Substitutions in a nanobody against a RelE/ParE family toxin

The surface covered by this nanobody combined hydrophobic and aromatic side chains on helices with neighbouring loops whose backbone was open to hydrogen bonding. It belongs to the RelE/ParE family toxin of a toxin-antitoxin system from Arcobacteraceae. All structures and binding effects here were computed, and would need confirming by experiment.

Target sequence: MIITLHAAKRFLERVIGKTEFTNKDLELANAYLTKVLKNVVPTSVAKSFALPGFENQFYVVHKHNAIITIIPKRD

Starting nanobody (VHH): QVQLQESGGGLVQPGGSLRLSCAASGTIISYTVLGWYRQAPGKERELVASILMGDYTSYAESVEGRFTISRDNVKNTLYLQMNSLKPEDTAMYYCRDFGRNSWGQGTQVTVSS

Here is the predicted structure of the unmutated complex.
Amino acid sequence: MIITLHAAKRFLERVIGKTEFTNKDLELANAYLTKVLKNVVPTSVAKSFALPGFENQFYVVHKHNAIITIIPKRD
Amino acid sequence: QVQLQESGGGLVQPGGSLRLSCAASGTIISYTVLGWYRQAPGKERELVASILMGDYTSYAESVEGRFTISRDNVKNTLYLQMNSLKPEDTAMYYCRDFGRNSWGQGTQVTVSS
Repeated sequence: MIITLHAAKRFLERVIGKTEFTNKDLELANAYLTKVLKNVVPTSVAKSFALPGFENQFYVVHKHNAIITIIPKRD
Repeated sequence: QVQLQESGGGLVQPGGSLRLSCAASGTIISYTVLGWYRQAPGKERELVASILMGDYTSYAESVEGRFTISRDNVKNTLYLQMNSLKPEDTAMYYCRDFGRNSWGQGTQVTVSS
């Protein structure tokens, strides 16, 4: 599973709430997302799944083996 | 229900140190992302430090090298060690459980000569 730069940025912006972040922050976000998503097997049918640890707040959007972005849950 | 209670704030001189605690109940802190925020009078609440699962830590640039976030999973408590305090660190400090989007009530830190 490949974490895109855009997905790492969205994690920091939306989940953590950082308005400014460094390359170090992006590397840490990438490492974190890689770790928590390593056991998730996305299906070719579903485009999104709940972000582990944030199941009531955020979805992860993917395309093939790439995590594209993170979006807020809508009820 | 998630409950977060901050403590350890107070009045301290510039260059001094304080250790803030955030006691958590209704959540297991080892399974979530936690952070400290602060709000100075007339300013918006800002993220100071966060700790992700697996001890990944991140800091606001203004506090890096001076503040250390940590957790004690046995006591279910989040900490913020604040060293080399400056007057601009004066604020109400809050802990947050990002997974539950839950906030504590805050503890005041005042850095003044």

Numbering is sequential along each chain and follows no antibody scheme. Each variant was built on, and compared with, the best design so far, called the baseline.

Following S50D/M53P/Y59F, predicted binding to the target was reduced. In the starting design, binder M53 lay against target Y32 and V36, while binder S50 and Y59 only grazed target I16 and K18, respectively. The variant could not be placed reliably. A charge beside hydrophobic I16 may have been costly, but no single substitution could be blamed.

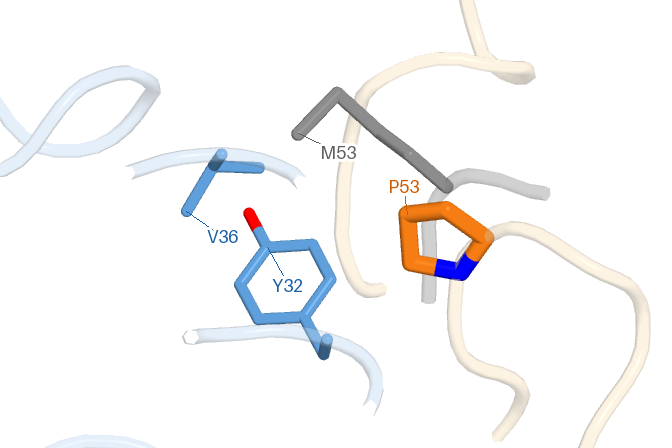
M53P near target Y32 and V36, with the old side chain in gray, the new one in orange and target residues in blue. The close-ups each come from a single predicted structure, whose polar contacts are dashed; the text counts only contacts that most of the models share.

For F98Y/G99L, computed affinity diminished versus the baseline. Binder F98 in CDR3 had rested on target I16 and F54, and the backbones of both binder positions had hydrogen-bonded to target Q57. Both substitutions added bulk, but without a dependable pose the cause remained unclear.

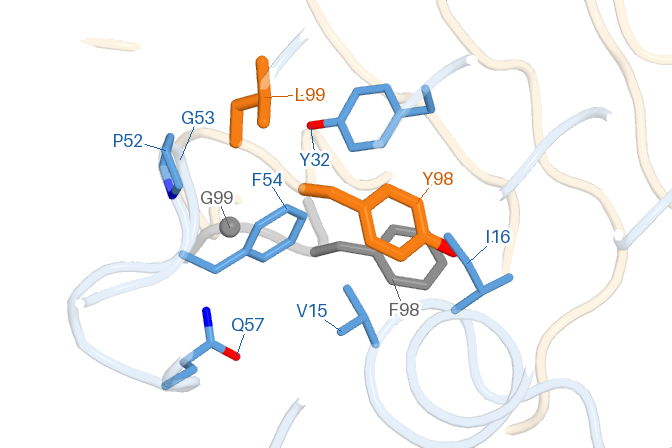
F98Y/G99L with surrounding target residues, including I16, F54 and Q57.

Following L52F/Y56W/S58D, the modelled complex showed impaired binding. In CDR2, L52 had touched target F11 and Y32, Y56 had met target A31 and Y32, and S58 had hydrogen-bonded to target D25. No trustworthy pose emerged. Repulsion between the new aspartate and target D25 was one possible cause, and crowding by the larger rings another.

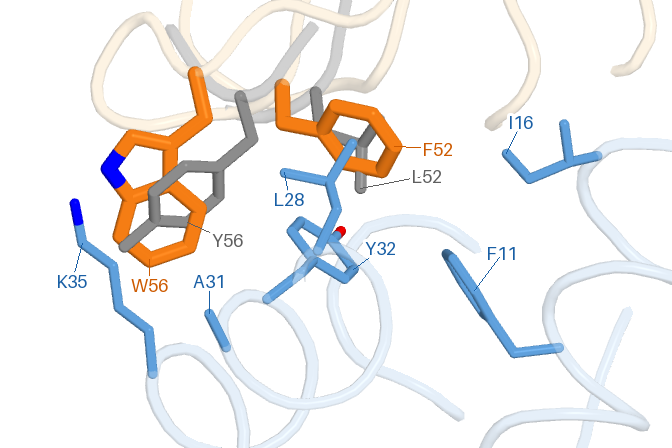
L52F and Y56W amid target F11, I16, L28, A31, Y32 and K35.

With Y56S/F98R in place, the target was predicted to be engaged worse than by the baseline. This removed the rings that had covered target A31 and Y32 on one side and I16 and F54 on the other. The variant's placement was too uncertain to show what replaced those contacts.

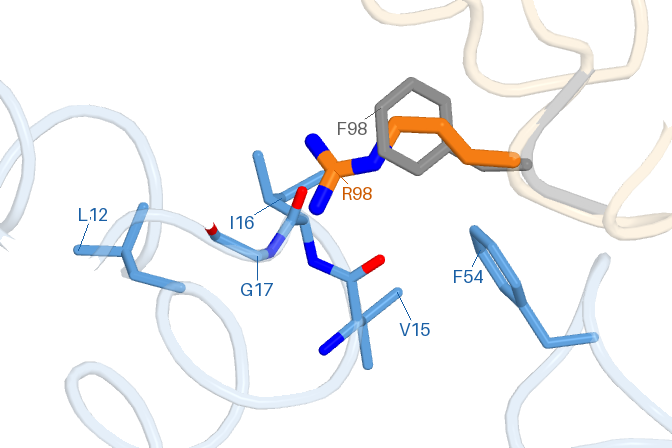
F98R, with the variant laid onto the earlier design's pose, near target V15, I16 and F54.

The variant with F98R alone was a worse predicted binder than the baseline, again with no reliable pose. In this background, trading the ring on target I16 and F54 for a flexible, charged side chain was enough to do harm. The starting design remained the baseline.

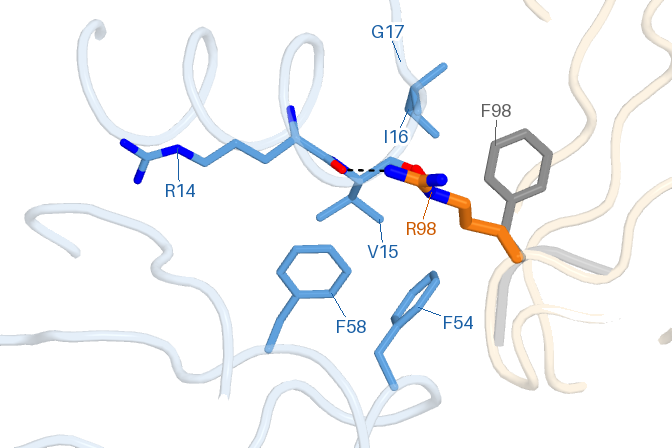
F98R beside target R14, V15, I16, G17, F54 and F58.

S58I was predicted to render the binder far more potent at binding the target. The serine's hydrogen bond to target D25 gave way to isoleucine packing against target I16 and L28. Burying nonpolar surface probably outweighed a polar bond that had to compete with water. Elsewhere, binder Y56 reached target K35, and binder E61 formed a salt bridge with target K18 while approaching the like charge of target D25. Binder V33 lost contact with target Y32. S58I was carried forward.

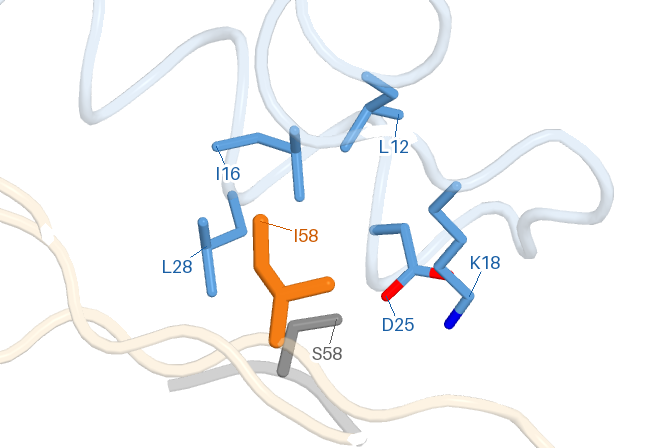
S58I among target L12, I16, K18, D25 and L28.

Following F98R on this new baseline, predicted binding was enhanced. The phenylalanine had lain against target V15, I16 and F54. Arginine kept the backbone hydrogen bond to target Q57, added a side-chain bond to it, and bonded to the backbone of target R14 and V15. It also packed against target V15, F54 and F58, as suits a long nonpolar stem ending in hydrogen-bond donors. The same substitution had hurt earlier, so binder I58 may have settled the nanobody into a position where arginine could reach these partners. F98R was kept.

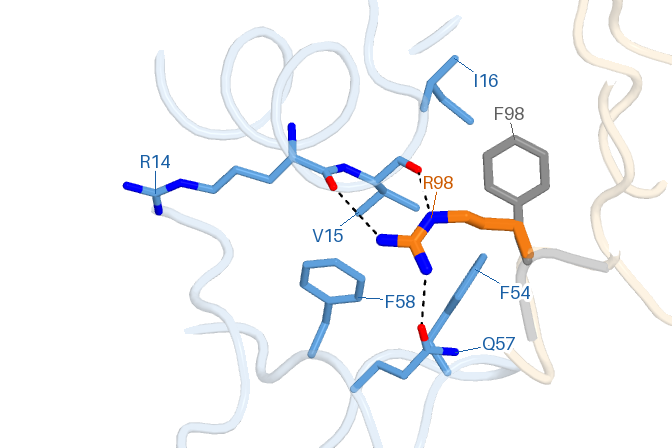
F98R with target R14, V15, I16, F54, Q57 and F58.

For M53P/G99N, computed affinity improved over the baseline. Binder P53 touched target Y32 as the methionine had. Binder N99 retained the backbone bond to target Q57, and added packing against target F54 and a hydrogen bond to the backbone of target G53. That made asparagine a plausible contributor, although neither substitution was tested alone. Meanwhile, binder L47 gained contact with target G17, binder I58 lost target L28, and binder E61 left target K18 and D25 for the vicinity of target E20. Both substitutions joined the baseline.

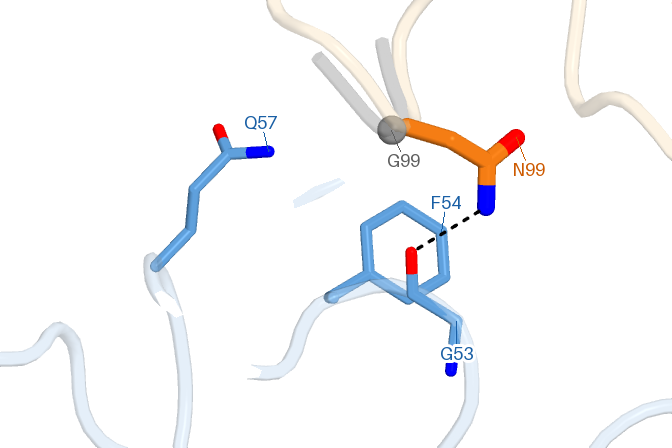
G99N next to target G53, F54 and Q57.

Following T32N/V33I/Y56S, the modelled complex showed improved binding. In CDR1, V33 had contacted target Y32 and F54, and the longer isoleucine also reached target F11 and I16, apparently filling that hydrophobic patch more fully. Binder position 32 made no lasting contact before or after. Binder S56 kept target L28 but gave up the tyrosine's contacts with target A31 and Y32. Among other shifts, binder E61 regained its salt bridge, binder N101 met target Q57, and binder L52 lost target F11. All three substitutions were kept, with their individual shares unresolved.

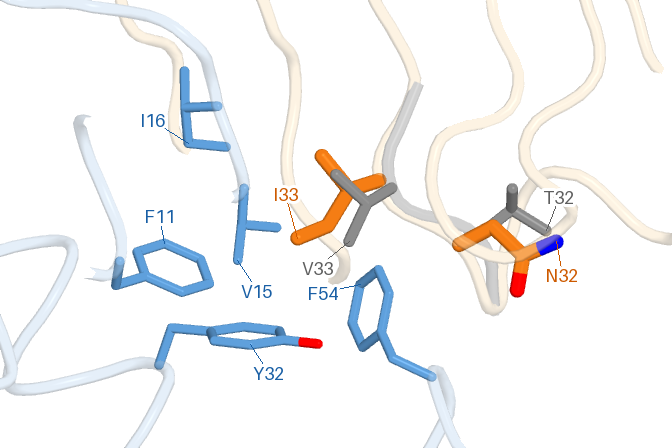
V33I and T32N with target F11, V15, I16, Y32 and F54.

With I33P in place, predicted engagement of the target was far worse than for the baseline. Proline touched only target G53 and F54, abandoning F11, I16 and Y32. Binder R98 also lost its packing against target V15 and its backbone bond to target Q57. The short, rigid residue seemed to underfill the patch and disturb CDR3, and renewed contact between binder L52 and target F11 did not make up for it.

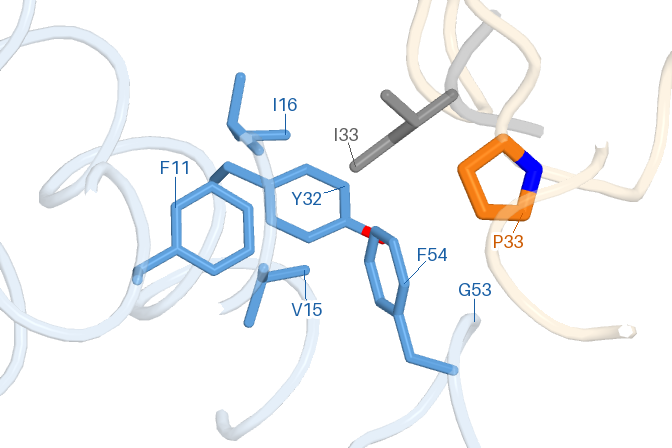
I33P near target F11, V15, I16, Y32, G53 and F54.

The R96S variant was predicted to be about as good a binder as the baseline, and was not adopted. Binder R96 had only brushed target V15, and serine made no stable contact, which suggested a peripheral position. Binder S50 and I58 lost contact with target I16, and binder R98 lost its bond to target R14. The contacts did not explain why those losses were tolerated.

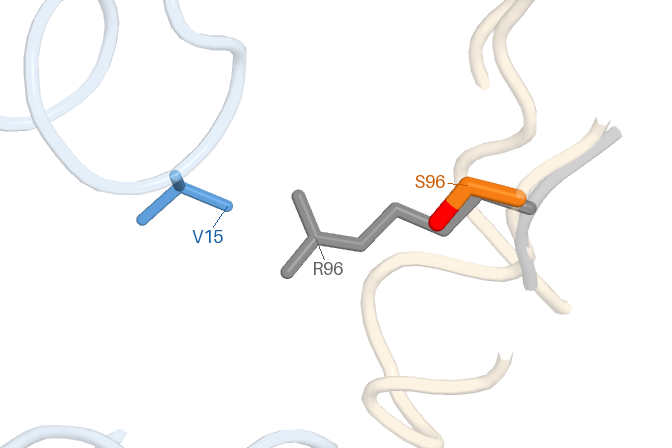
R96S beside target V15.

R98W was expected to leave the binder far less potent at binding the target. Tryptophan still lay against target V15 and F54, bonded to the V15 backbone and kept its own backbone bond to target Q57. It lost the bond to target R14, the side-chain bond to Q57 and the contact with target F58. A rigid ring probably could not reproduce arginine's reach and spread of donors.

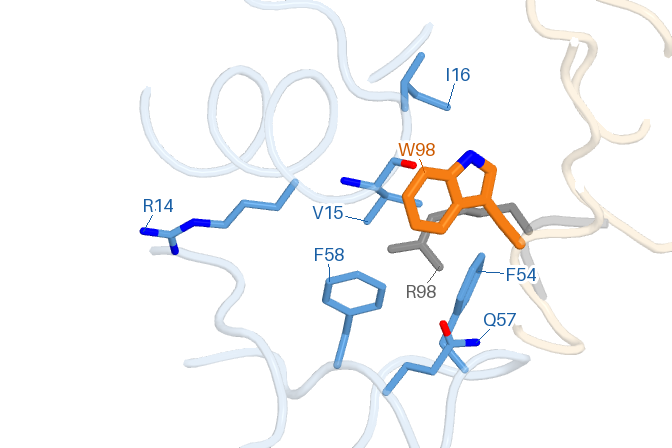
R98W among target R14, V15, I16, F54, Q57 and F58.

Following S56N/I58F, predicted binding was essentially unaltered. Binder N56 touched target L28 as serine had. The new phenylalanine kept target I16 and spread onto target L12, D25 and L28, but binder E61 lost its salt bridge to target K18 and binder S50 slipped off target I16. Gains and losses may have cancelled, and the baseline stood.

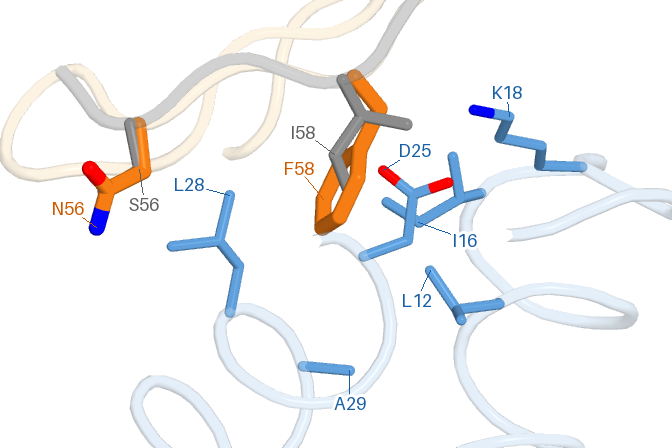
I58F and S56N with target L12, I16, K18, D25, L28 and A29.

For Y59F, computed affinity stayed near that of the baseline. This CDR2 position hydrogen-bonded to target K18 through its backbone, so the bond survived removal of the hydroxyl. The substitution was not kept.

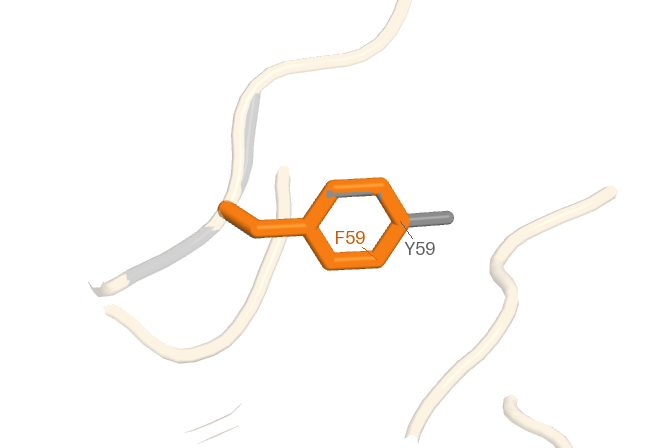
Y59F, with no target residue close enough to be drawn.

Following Y59L, the modelled complex showed about the same binding. The backbone bond to target K18 persisted without an aromatic ring, suggesting that the side chain contributed little to the interface. The baseline kept its tyrosine.

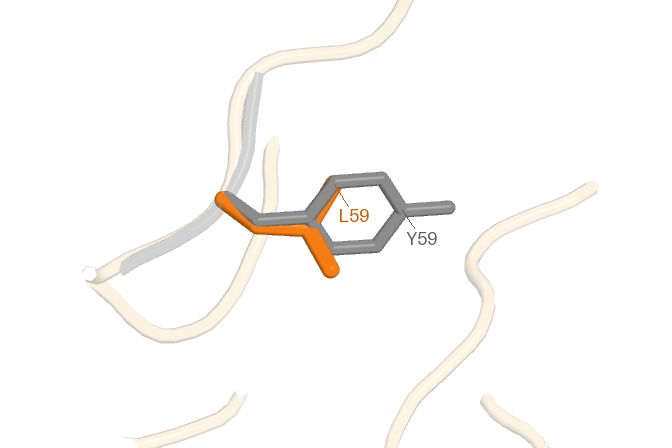
Y59L, with no target residue within drawing distance.

With R98E in place, the target was predicted to be engaged far worse than by the baseline. Of arginine's contacts, only the backbone bond to target Q57 survived, and binder L47 and S50 came away from target I16. Glutamate is shorter, and its carboxylate cannot donate hydrogen bonds to backbone carbonyls, which probably made it a poor match here.

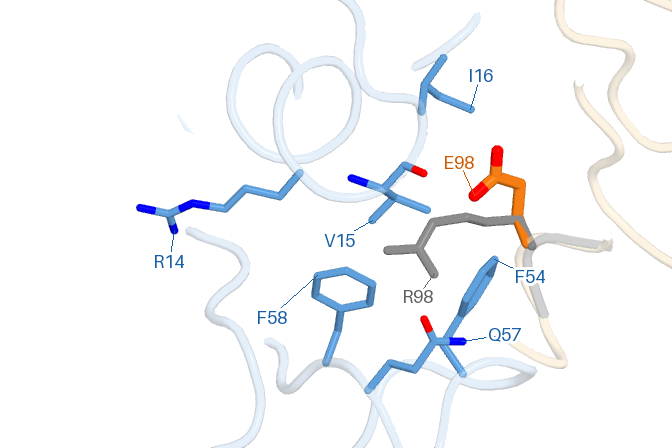
R98E near target R14, V15, I16, F54, Q57 and F58.

The L34M variant was computed to be about as good a binder as the baseline, and was not carried forward. Neither leucine nor methionine at this CDR1 position made a persistent contact with the target.

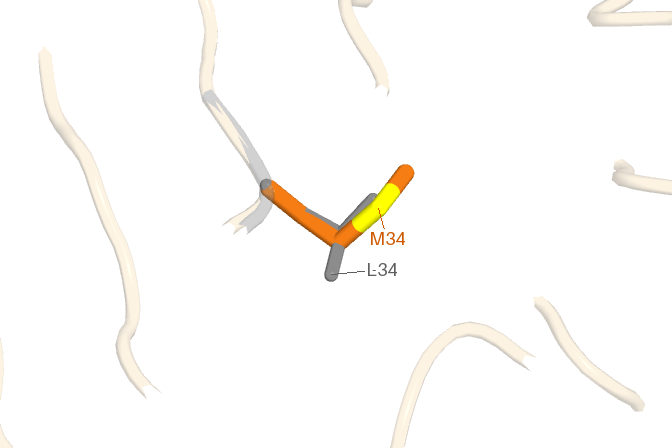
L34M, with no target residue near enough to appear.

The best design overall carried T32N/V33I/M53P/Y56S/S58I/F98R/G99N. It was predicted to bind far better than the starting nanobody, with a confidently modelled interface.

Final sequence: QVQLQESGGGLVQPGGSLRLSCAASGTIISYNILGWYRQAPGKERELVASILPGDSTIYAESVEGRFTISRDNVKNTLYLQMNSLKPEDTAMYYCRDRNRNSWGQGTQVTVSS

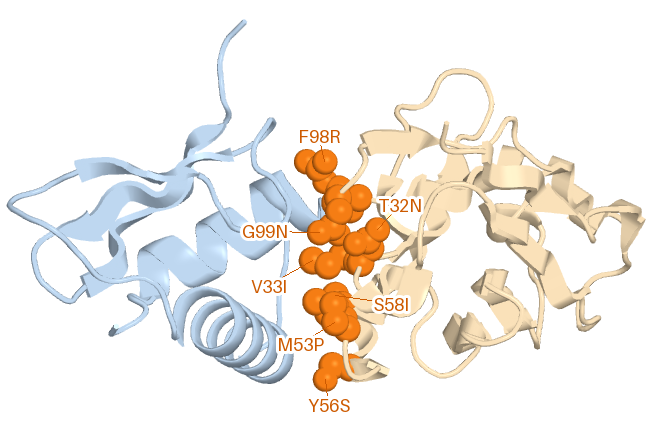
The whole final complex, with the target in pale blue, the binder in pale orange and side chains that differ from the start as orange spheres.

For this target, the predictions favored hydrophobic cover around its I16. Binder I33 spanned target F11, I16, Y32 and F54, and binder position 58 suited a nonpolar residue, with isoleucine sufficient. Binder L47 and S50 added packing, while binder Y37 hydrogen-bonded to the I16 backbone. In CDR3, the models favored arginine at 98, once I58 was present, for reaching the backbone of target R14 and V15 as well as Q57. Asparagine at binder 99, introduced together with P53, extended the bonding to target G53.

Binder positions 34, 59 and 96 tolerated the single substitutions tried, and 56 did not need a ring in the final background. The predictions argued against proline at binder 33, against tryptophan or glutamate at 98, and against discarding a substitution because it failed in one background.